The target was the putative Se/S carrier protein-like domain-containing protein from Enterobacterales.

Target sequence: MNIRYLFLFHTPLGAVLLKKALAQRQIMFRVFDAPRQLTAECGVAVSFNLPHDDCFQPFLNQDVSAVYRLDNESFPVLMWRDEQ

Starting nanobody, numbered sequentially like the target: QVQLQESGGGLVQAGGSLRLSCTTSGFTSGSLAMSWFRQAPGEEREFVGAIGLLNGQTDYADSVEGRFTISRDNAKNTFYLQMNSLKTEDTAVYYCARNRELSVDVLRPSNYAVWGQGTQVTVSS

A model of the two together, with the target as the first chain:
Amino acid sequence: MNIRYLFLFHTPLGAVLLKKALAQRQIMFRVFDAPRQLTAECGVAVSFNLPHDDCFQPFLNQDVSAVYRLDNESFPVLMWRDEQ
Amino acid sequence: QVQLQESGGGLVQAGGSLRLSCTTSGFTSGSLAMSWFRQAPGEEREFVGAIGLLNGQTDYADSVEGRFTISRDNAKNTFYLQMNSLKTEDTAVYYCARNRELSVDVLRPSNYAVWGQGTQVTVSS
Repeated sequence: MNIRYLFLFHTPLGAVLLKKALAQRQIMFRVFDAPRQLTAECGVAVSFNLPHDDCFQPFLNQDVSAVYRLDNESFPVLMWRDEQ
Repeated sequence: QVQLQESGGGLVQAGGSLRLSCTTSGFTSGSLAMSWFRQAPGEEREFVGAIGLLNGQTDYADSVEGRFTISRDNAKNTFYLQMNSLKTEDTAVYYCARNRELSVDVLRPSNYAVWGQGTQVTVSS
């Protein structure tokens, strides 16, 4: 079962770092404009699938601002948010 | 030198099914994903779906999810696009593509280094 995660960032550097980490593991990802209802900071978002729930933590870096779980049937579910 | 060849296109009635093939001549060394795109007349190429070459993960455009399935036969160096419940809006030239060595961002055509010639799919009402 695959879970789709959406990563948002404080700065574009967070997206660059995440894309490198995903590429090293050969994980397919999408890059697109960050949903306005979820952030006003960095305008870039990255989404990708993982095979297990709540396995996104290894992909965090200092510039990730939030992580959501995406579901076609419901509003994105907040999974993690940088408290700084 | 890697080359891609699509086949299996044709005319099919709405609600029908069709299976496209993409045969690669050579190794996929350095490629991280293989993808299907389509292009209707006067439109830009549209992402249809992708399969990850290491882990076999698939990703599909919302417009085709649940109807299209990508699979791989490593013994034949062939990727398939199974298209079920076809609609007239699925009419397009379908292309397979191999991504650039360092990119697994699947949505943008510019992230793909090698493209097939395309195969026409026409869905009649």

Every structure and every change in binding here was computed, not measured.

## Step 1: V104T

V104T, in the binder's CDR3, left predicted binding about the same. Threonine kept valine's branched shape while replacing a methyl group with a hydroxyl. Neither design could be placed reliably on the target, so no contacts could be compared. The starting design remained the reference, the best design so far and the basis for the next variant.

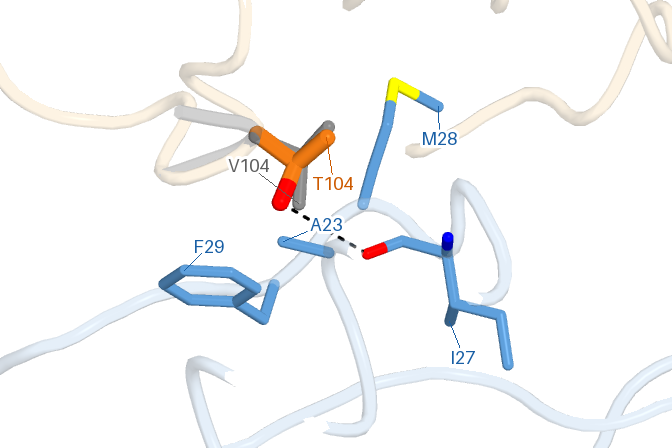
V104T, with the old side chain in gray, the new one in orange and target residues A23, I27, M28 and F29 in blue. Only one of the repeated predictions is pictured each time, with dashes for its possible hydrogen bonds; the discussion ignores those that don't recur across predictions.

## Step 2: Q57N+V104T+L107Y

Q57N+V104T+L107Y underperformed the reference in silico. V104T had been neutral alone, which suggested that the cost came from the shorter amide at CDR2 position 57, the aromatic ring at CDR3 position 107, or the combination. The pose remained too uncertain to say more.

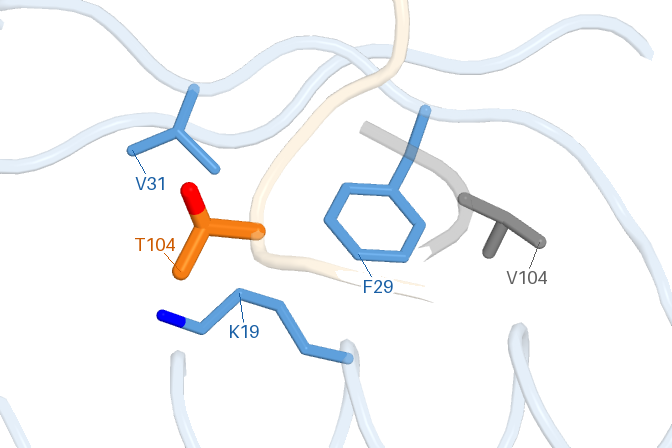
V104T near target K19, F29 and V31, with the old binder overlaid on the new pose.

## Step 3: A50E+Q57V+D105I+L107E

With A50E+Q57V+D105I+L107E, the binder was predicted to bind more weakly than the reference. In both CDR2 and CDR3, a nonpolar side chain became acidic and a polar one became hydrophobic. There were no dependable contacts to explain the loss.

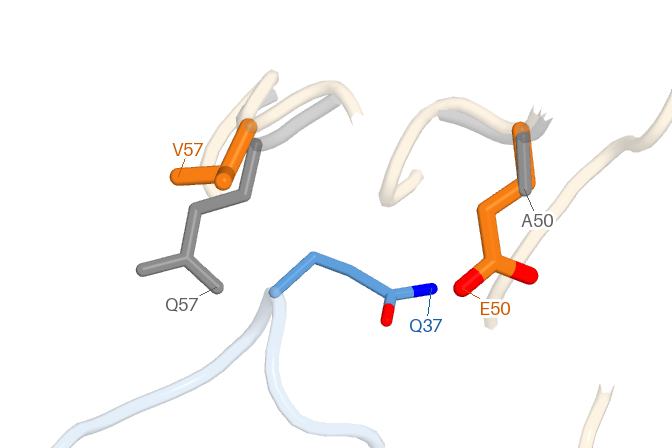
Q57V and A50E with target Q37, the old binder superimposed on the new pose.

## Step 4: A50Y+D105M+V106R

A50Y+D105M+V106R was inferior to the reference by the score. It added a large ring to CDR2 and made CDR3 more positive by removing an aspartate and introducing an arginine. The binder's position was again unresolved, leaving the cause open.

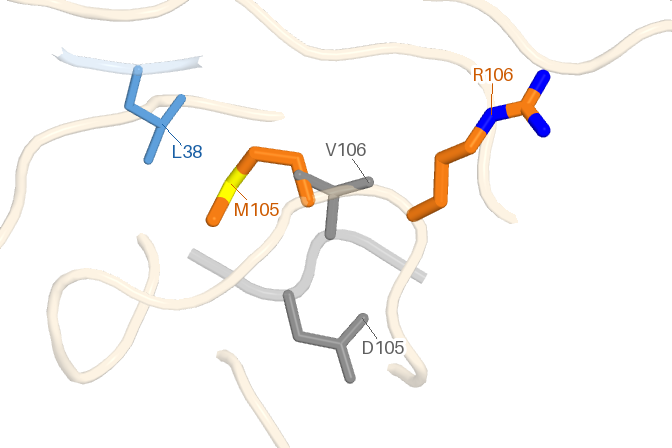
D105M and V106R with target L38, the old binder overlaid on the new pose.

## Step 5: G52L+V104F+D105V

The G52L+V104F+D105V variant underperformed the reference in silico. Each mutation added hydrophobic bulk, and losing the glycine may also have restricted the CDR2 backbone. No reliable pose emerged to test either idea, and the starting design was still the reference.

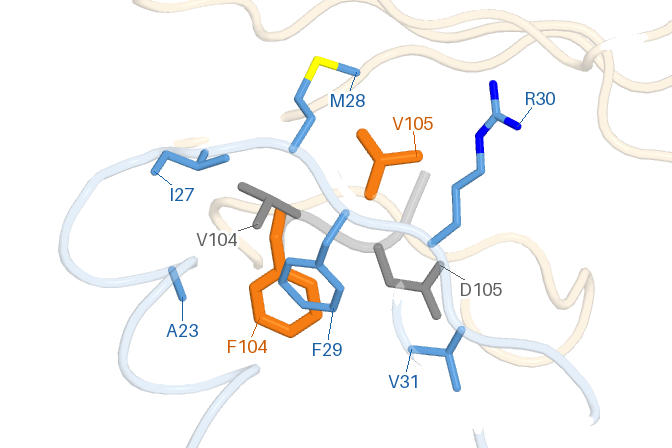
V104F and D105V beside target A23 and the stretch from I27 to V31.

## Step 6: L54Q+L102M+V104F

L54Q+L102M+V104F was predicted to bind more tightly and became the reference. It also gave a well-defined complex. Binder F104 lay against target A23, Q26, I27, M28 and F29, where a helix gave way to a loop, and its backbone hydrogen-bonded to that of target F29. In CDR2, Q54 rested on target Q26, while M102 in CDR3 made no lasting contact.

An aromatic ring suited this largely nonpolar patch, making F104 a plausible contributor. None of the mutations was tested alone, however, and V104F had also been part of the losing combination in step 5.

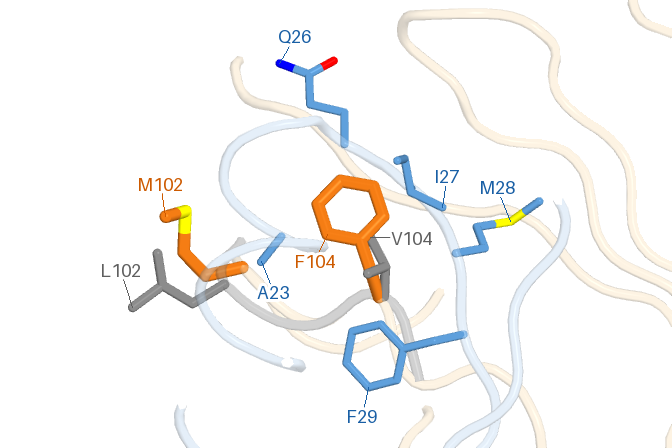
V104F and L102M, shown with target A23, Q26, I27, M28 and F29.

## Step 7: T58L+D59Q+D105I

By the score, T58L+D59Q+D105I was far inferior to the new reference. In that reference, CDR2 residue D59 formed salt bridges with target R4 and R30, while binder T58 only grazed target M28 and N49. Binder D105 lay against target F29 and V31 and hydrogen-bonded to the latter's backbone. The variant had no trustworthy pose, but removing the carboxylates probably cost these polar interactions.

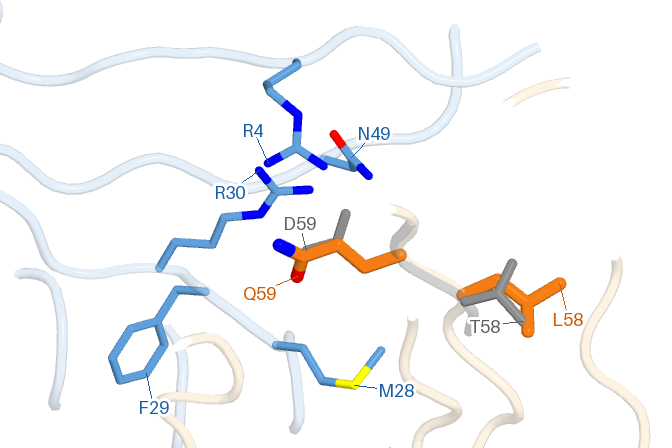
D59Q and T58L overlaid on the reference pose, near target R4, M28, R30 and N49.

## Step 8: S31L+I51L+D59K

S31L+I51L+D59K was predicted to bind far more weakly than the reference. In CDR1, S31 had made no consistent contact, and binder I51 had only brushed target M28. D59K was the likeliest cause, since it put a positive charge where the aspartate had paired with target R4 and R30. The variant could not be placed well enough to confirm this.

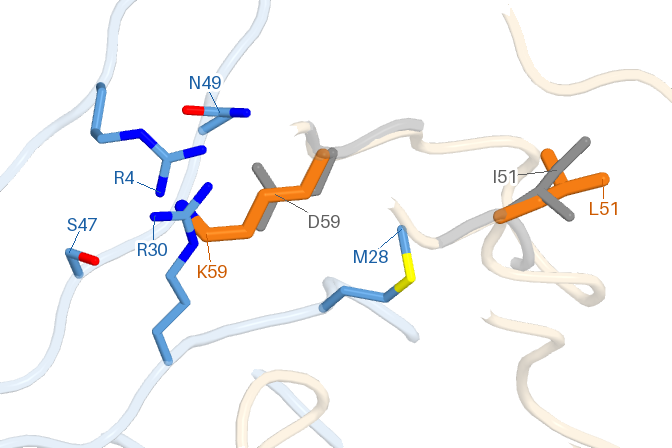
D59K and I51L superimposed on the reference pose, with target R4, M28, R30, S47 and N49.

## Step 9: G52F+Q54L+F104R+L107R

In silico, G52F+Q54L+F104R+L107R underperformed the reference, and its pose was uncertain. Arginines replaced binder F104, which had covered the nonpolar patch, and binder L107, which had leaned on target R30. Positive charge seemed a poor match for either site. In CDR2, a ring replaced the glycine at the edge of target M28 and leucine replaced the glutamine on target Q26, so the cause could not be narrowed down.

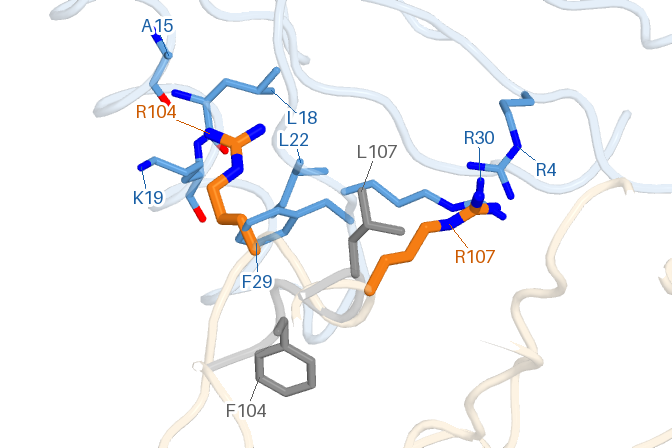
F104R and L107R overlaid on the reference pose, with target residues including R4, K19, L22, F29 and R30.

## Step 10: Q54N+F104Q+V106F

Q54N+F104Q+V106F proved far inferior to the reference by the score. Binder V106 had sat against target M28 while sharing a backbone hydrogen bond with target F29, and phenylalanine may have been too large to allow that close approach. The variant also lost the ring at binder position 104 and shortened the side chain that had reached target Q26. Its own contacts could not be established.

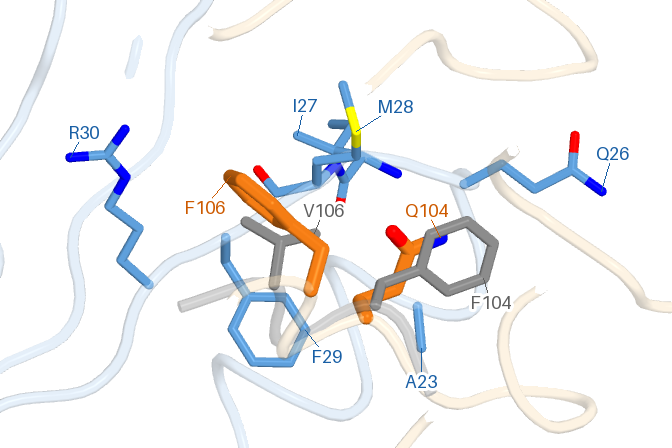
F104Q and V106F beside target A23 and the stretch from Q26 to R30.

## Step 11: Q57L+D59Q+V106I

The binder carrying Q57L+D59Q+V106I was predicted to bind much more weakly than the reference and had no settled pose. Binder Q57 and V106 had both touched target M28, and their replacements were at least chemically compatible with methionine. Suspicion therefore fell on D59Q, whose neutral amide could not form salt bridges with the target arginines.

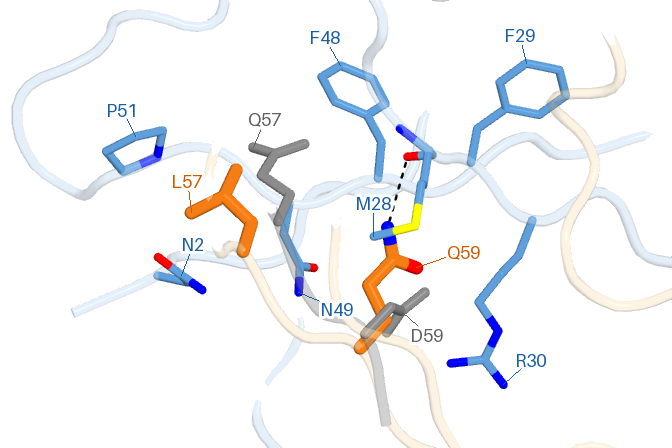
D59Q and Q57L with target residues including M28, R30, F48 and N49.

## Step 12: I51W+D105I+V106E

I51W+D105I+V106E underperformed the reference in silico. With the new pose in doubt, only the old contacts offered clues. Isoleucine could not reproduce the side-chain hydrogen bond from binder D105 to target V31, and V106E put a charge where valine had met target M28. I51W added considerable bulk at the fringe of the same methionine.

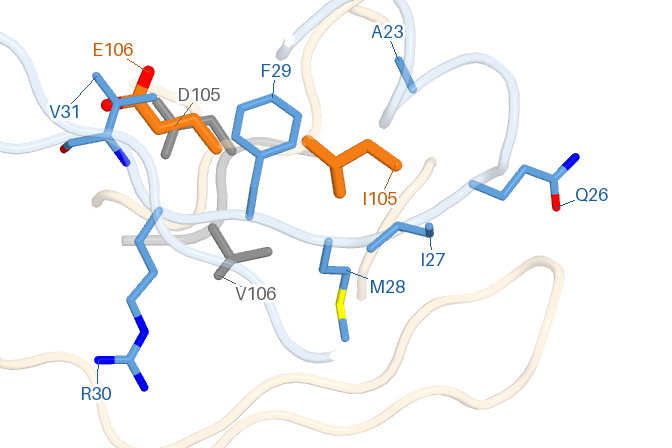
D105I and V106E superimposed on the reference pose, beside target A23 and Q26 through V31.

## Step 13: A33F+D59N+F104Y+L107K

A33F+D59N+F104Y+L107K was greatly inferior to the reference by the score. It neutralized binder D59 and made position 107 positive, a combination likely to be unfavorable beside target R30. It also enlarged CDR1 residue A33, which had skimmed target M28, and added a hydroxyl to the ring at binder position 104. The modelled complex was too uncertain to show how these changes were accommodated.

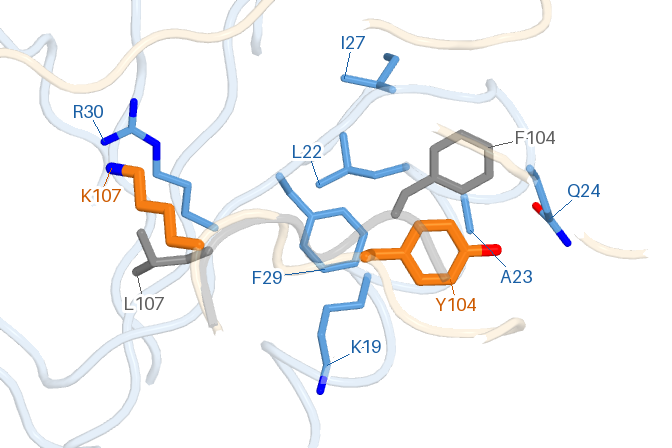
F104Y and L107K overlaid on the reference pose, with target residues including A23, I27, F29 and R30.

## Step 14: Q54L+S103I+F104T+L107Y

Q54L+S103I+F104T+L107Y was predicted to bind far more weakly than the reference. Binder Q54, F104 and L107 had all made contacts along the target stretch from Q26 to R30, whereas S103 in CDR3 had no regular partner. Much of the interface thus changed at once, and without a credible new pose the contacts did not explain the loss.

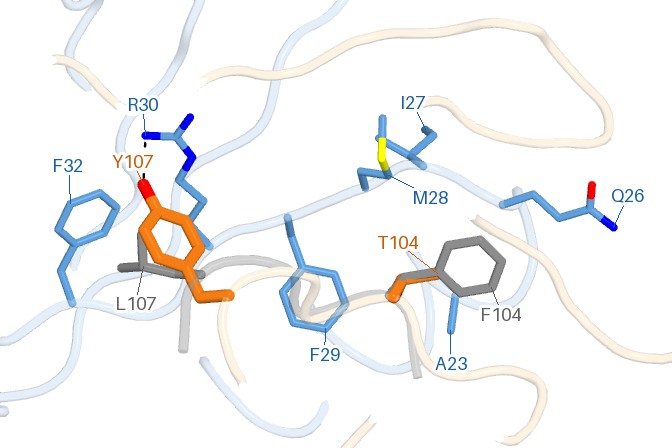
F104T and L107Y with target A23, Q26 through R30, and F32.

## Step 15: I51A+G52Y+F104Y+L107F

I51A+G52Y+F104Y+L107F underperformed the reference by a wide margin in silico. Binder I51 and G52 had made only glancing contact with target M28, but shrinking one and enlarging the other may have distorted CDR2. The larger side chains at binder positions 104 and 107 could also have crowded the target around F29 and R30. No dependable pose supported either reading.

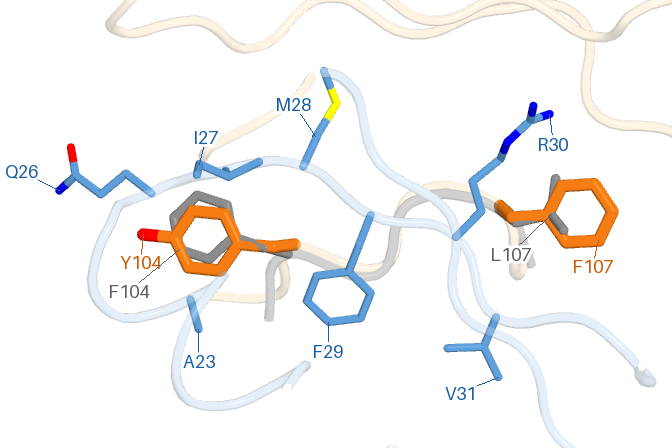
F104Y and L107F alongside target A23 and Q26 through V31.

## Step 16: N55H+D59Y+F104I+R108F

By the score, N55H+D59Y+F104I+R108F was inferior to the reference. In CDR2, N55 had hydrogen-bonded to the backbone of target Q26, while R108 in CDR3 had just reached target V31 and F32. Histidine may not have preserved that bond, and the binder also gave up the charge of D59 and the ring of F104. Where the variant sat on the target was unclear.

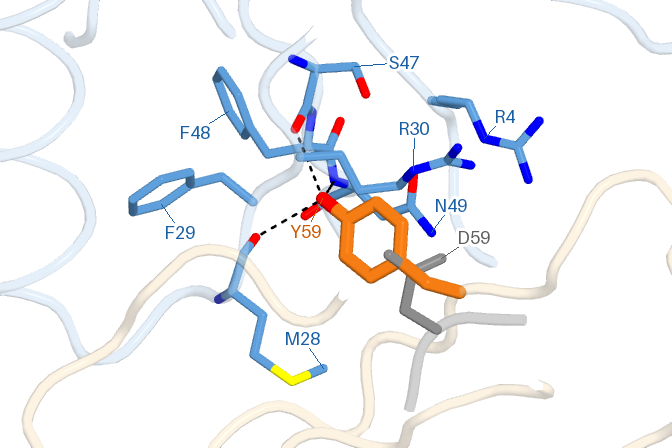
D59Y with target residues including R4, M28, R30 and N49.

## Step 17: D105M

On its own, D105M was predicted to bind more weakly, leaving the step 6 design as the reference. Methionine still lay against target F29 and V31, but the aspartate's hydrogen bond to the V31 backbone was gone. This isolated change suggested that the exposed edge of the target strand favored a polar partner, and that hydrophobic contact did not make up for losing one.

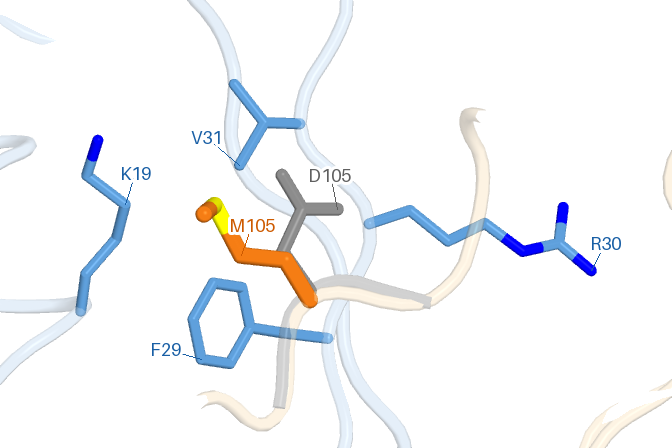
D105M next to target K19, F29, R30 and V31.

## Step 18: A33V

A33V outperformed the reference in silico and was carried forward. Alanine had scarcely reached target M28, whereas valine packed against it. The added methyl groups probably filled space beside the methionine's nonpolar side chain. The gain came even though binder Q54 slipped to a marginal contact with target Q26. Phenylalanine at binder position 33 had been part of a large loss in step 13, but the accompanying mutations left any size limit uncertain.

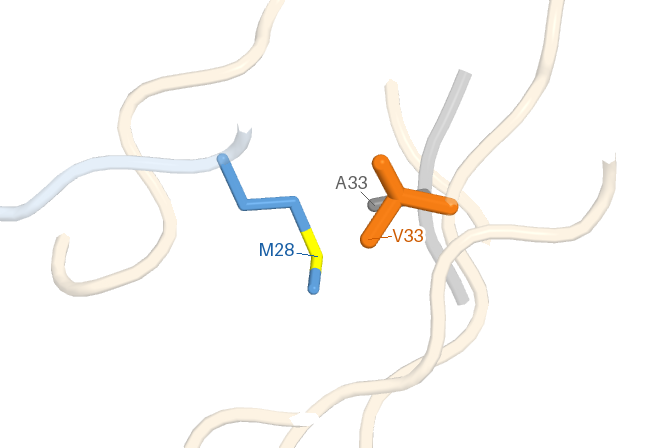
A33V beside target M28.

## Step 19: Q54L+Q57N+F104T+V106I

Q54L+Q57N+F104T+V106I was predicted to bind far more tightly than the reference and replaced it. Binder T104 gave up the ring's contact with target A23 but stayed against Q26 through F29, kept the backbone bond to F29 and added a hydrogen bond to the backbone of target I27. Its small, hydroxyl-bearing side chain apparently suited both the nonpolar and polar parts of this loop. Binder I106 retained valine's interactions and extended to target R30, while binder L54 restored packing with target Q26.

Some contacts were lost. Binder N57 only brushed target M28 and lacked the hydrogen bond that Q57 had made to the backbone of target N49. Binder L32, A50 and D105 also stopped packing against target Q26, M28 and V31, respectively.

No single mutation could take the credit. Each had appeared in a losing variant, and threonine at 104 had made no clear difference in step 1, so their value probably depended on the surrounding residues.

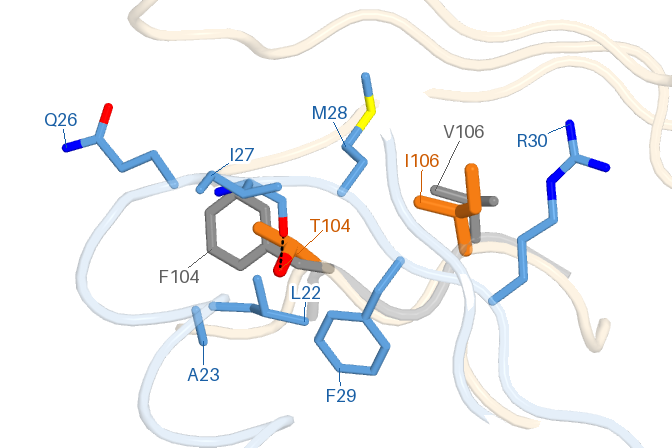
F104T and V106I with target L22, A23 and Q26 through R30.

## The final design and what the predictions favored

The step 19 variant was the best overall, with a confidently modelled interface, and was far superior to the starting design by the score. It differed from the start by A33V+Q57N+L102M+V104T+V106I, position 54 having returned to leucine.

Final sequence: QVQLQESGGGLVQAGGSLRLSCTTSGFTSGSLVMSWFRQAPGEEREFVGAIGLLNGNTDYADSVEGRFTISRDNAKNTFYLQMNSLKTEDTAVYYCARNREMSTDILRPSNYAVWGQGTQVTVSS

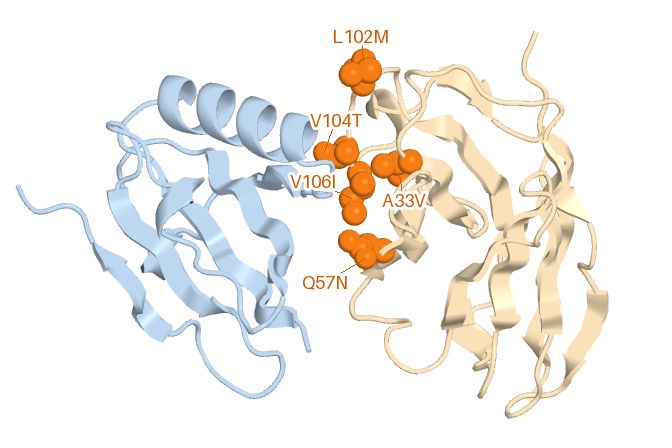
The whole final complex, with the target in pale blue, the binder in pale orange and side chains that differ from the start as orange spheres.

The predictions favored a CDR3 lying closely along target Q26 through R30, with the backbones of binder positions 104 and 106 hydrogen-bonded to target F29. The best combination had a small polar threonine at 104, and aliphatic side chains around it: V33 and I106 on target M28, L54 on target Q26, and L107 on target R30. Valine over alanine at 33 and aspartate over methionine at 105 were the preferences supported by single mutations, although D105 ultimately kept only its contact with target F29.

Beyond CDR3, the favored polar contacts came from an acidic D59 paired with target R4 and R30, the amide of N55 bonded to the backbone of target Q26, and the backbone of framework Y60 bonded to target R30.

Every variant that replaced binder D59, D105 or L107 fared worse, as did those that altered I51 or G52, though nearly all carried other mutations too. Within that limit, the predictions favored keeping those residues, and avoiding both positive charge opposite the target arginines and aromatic or charged side chains at binder position 106.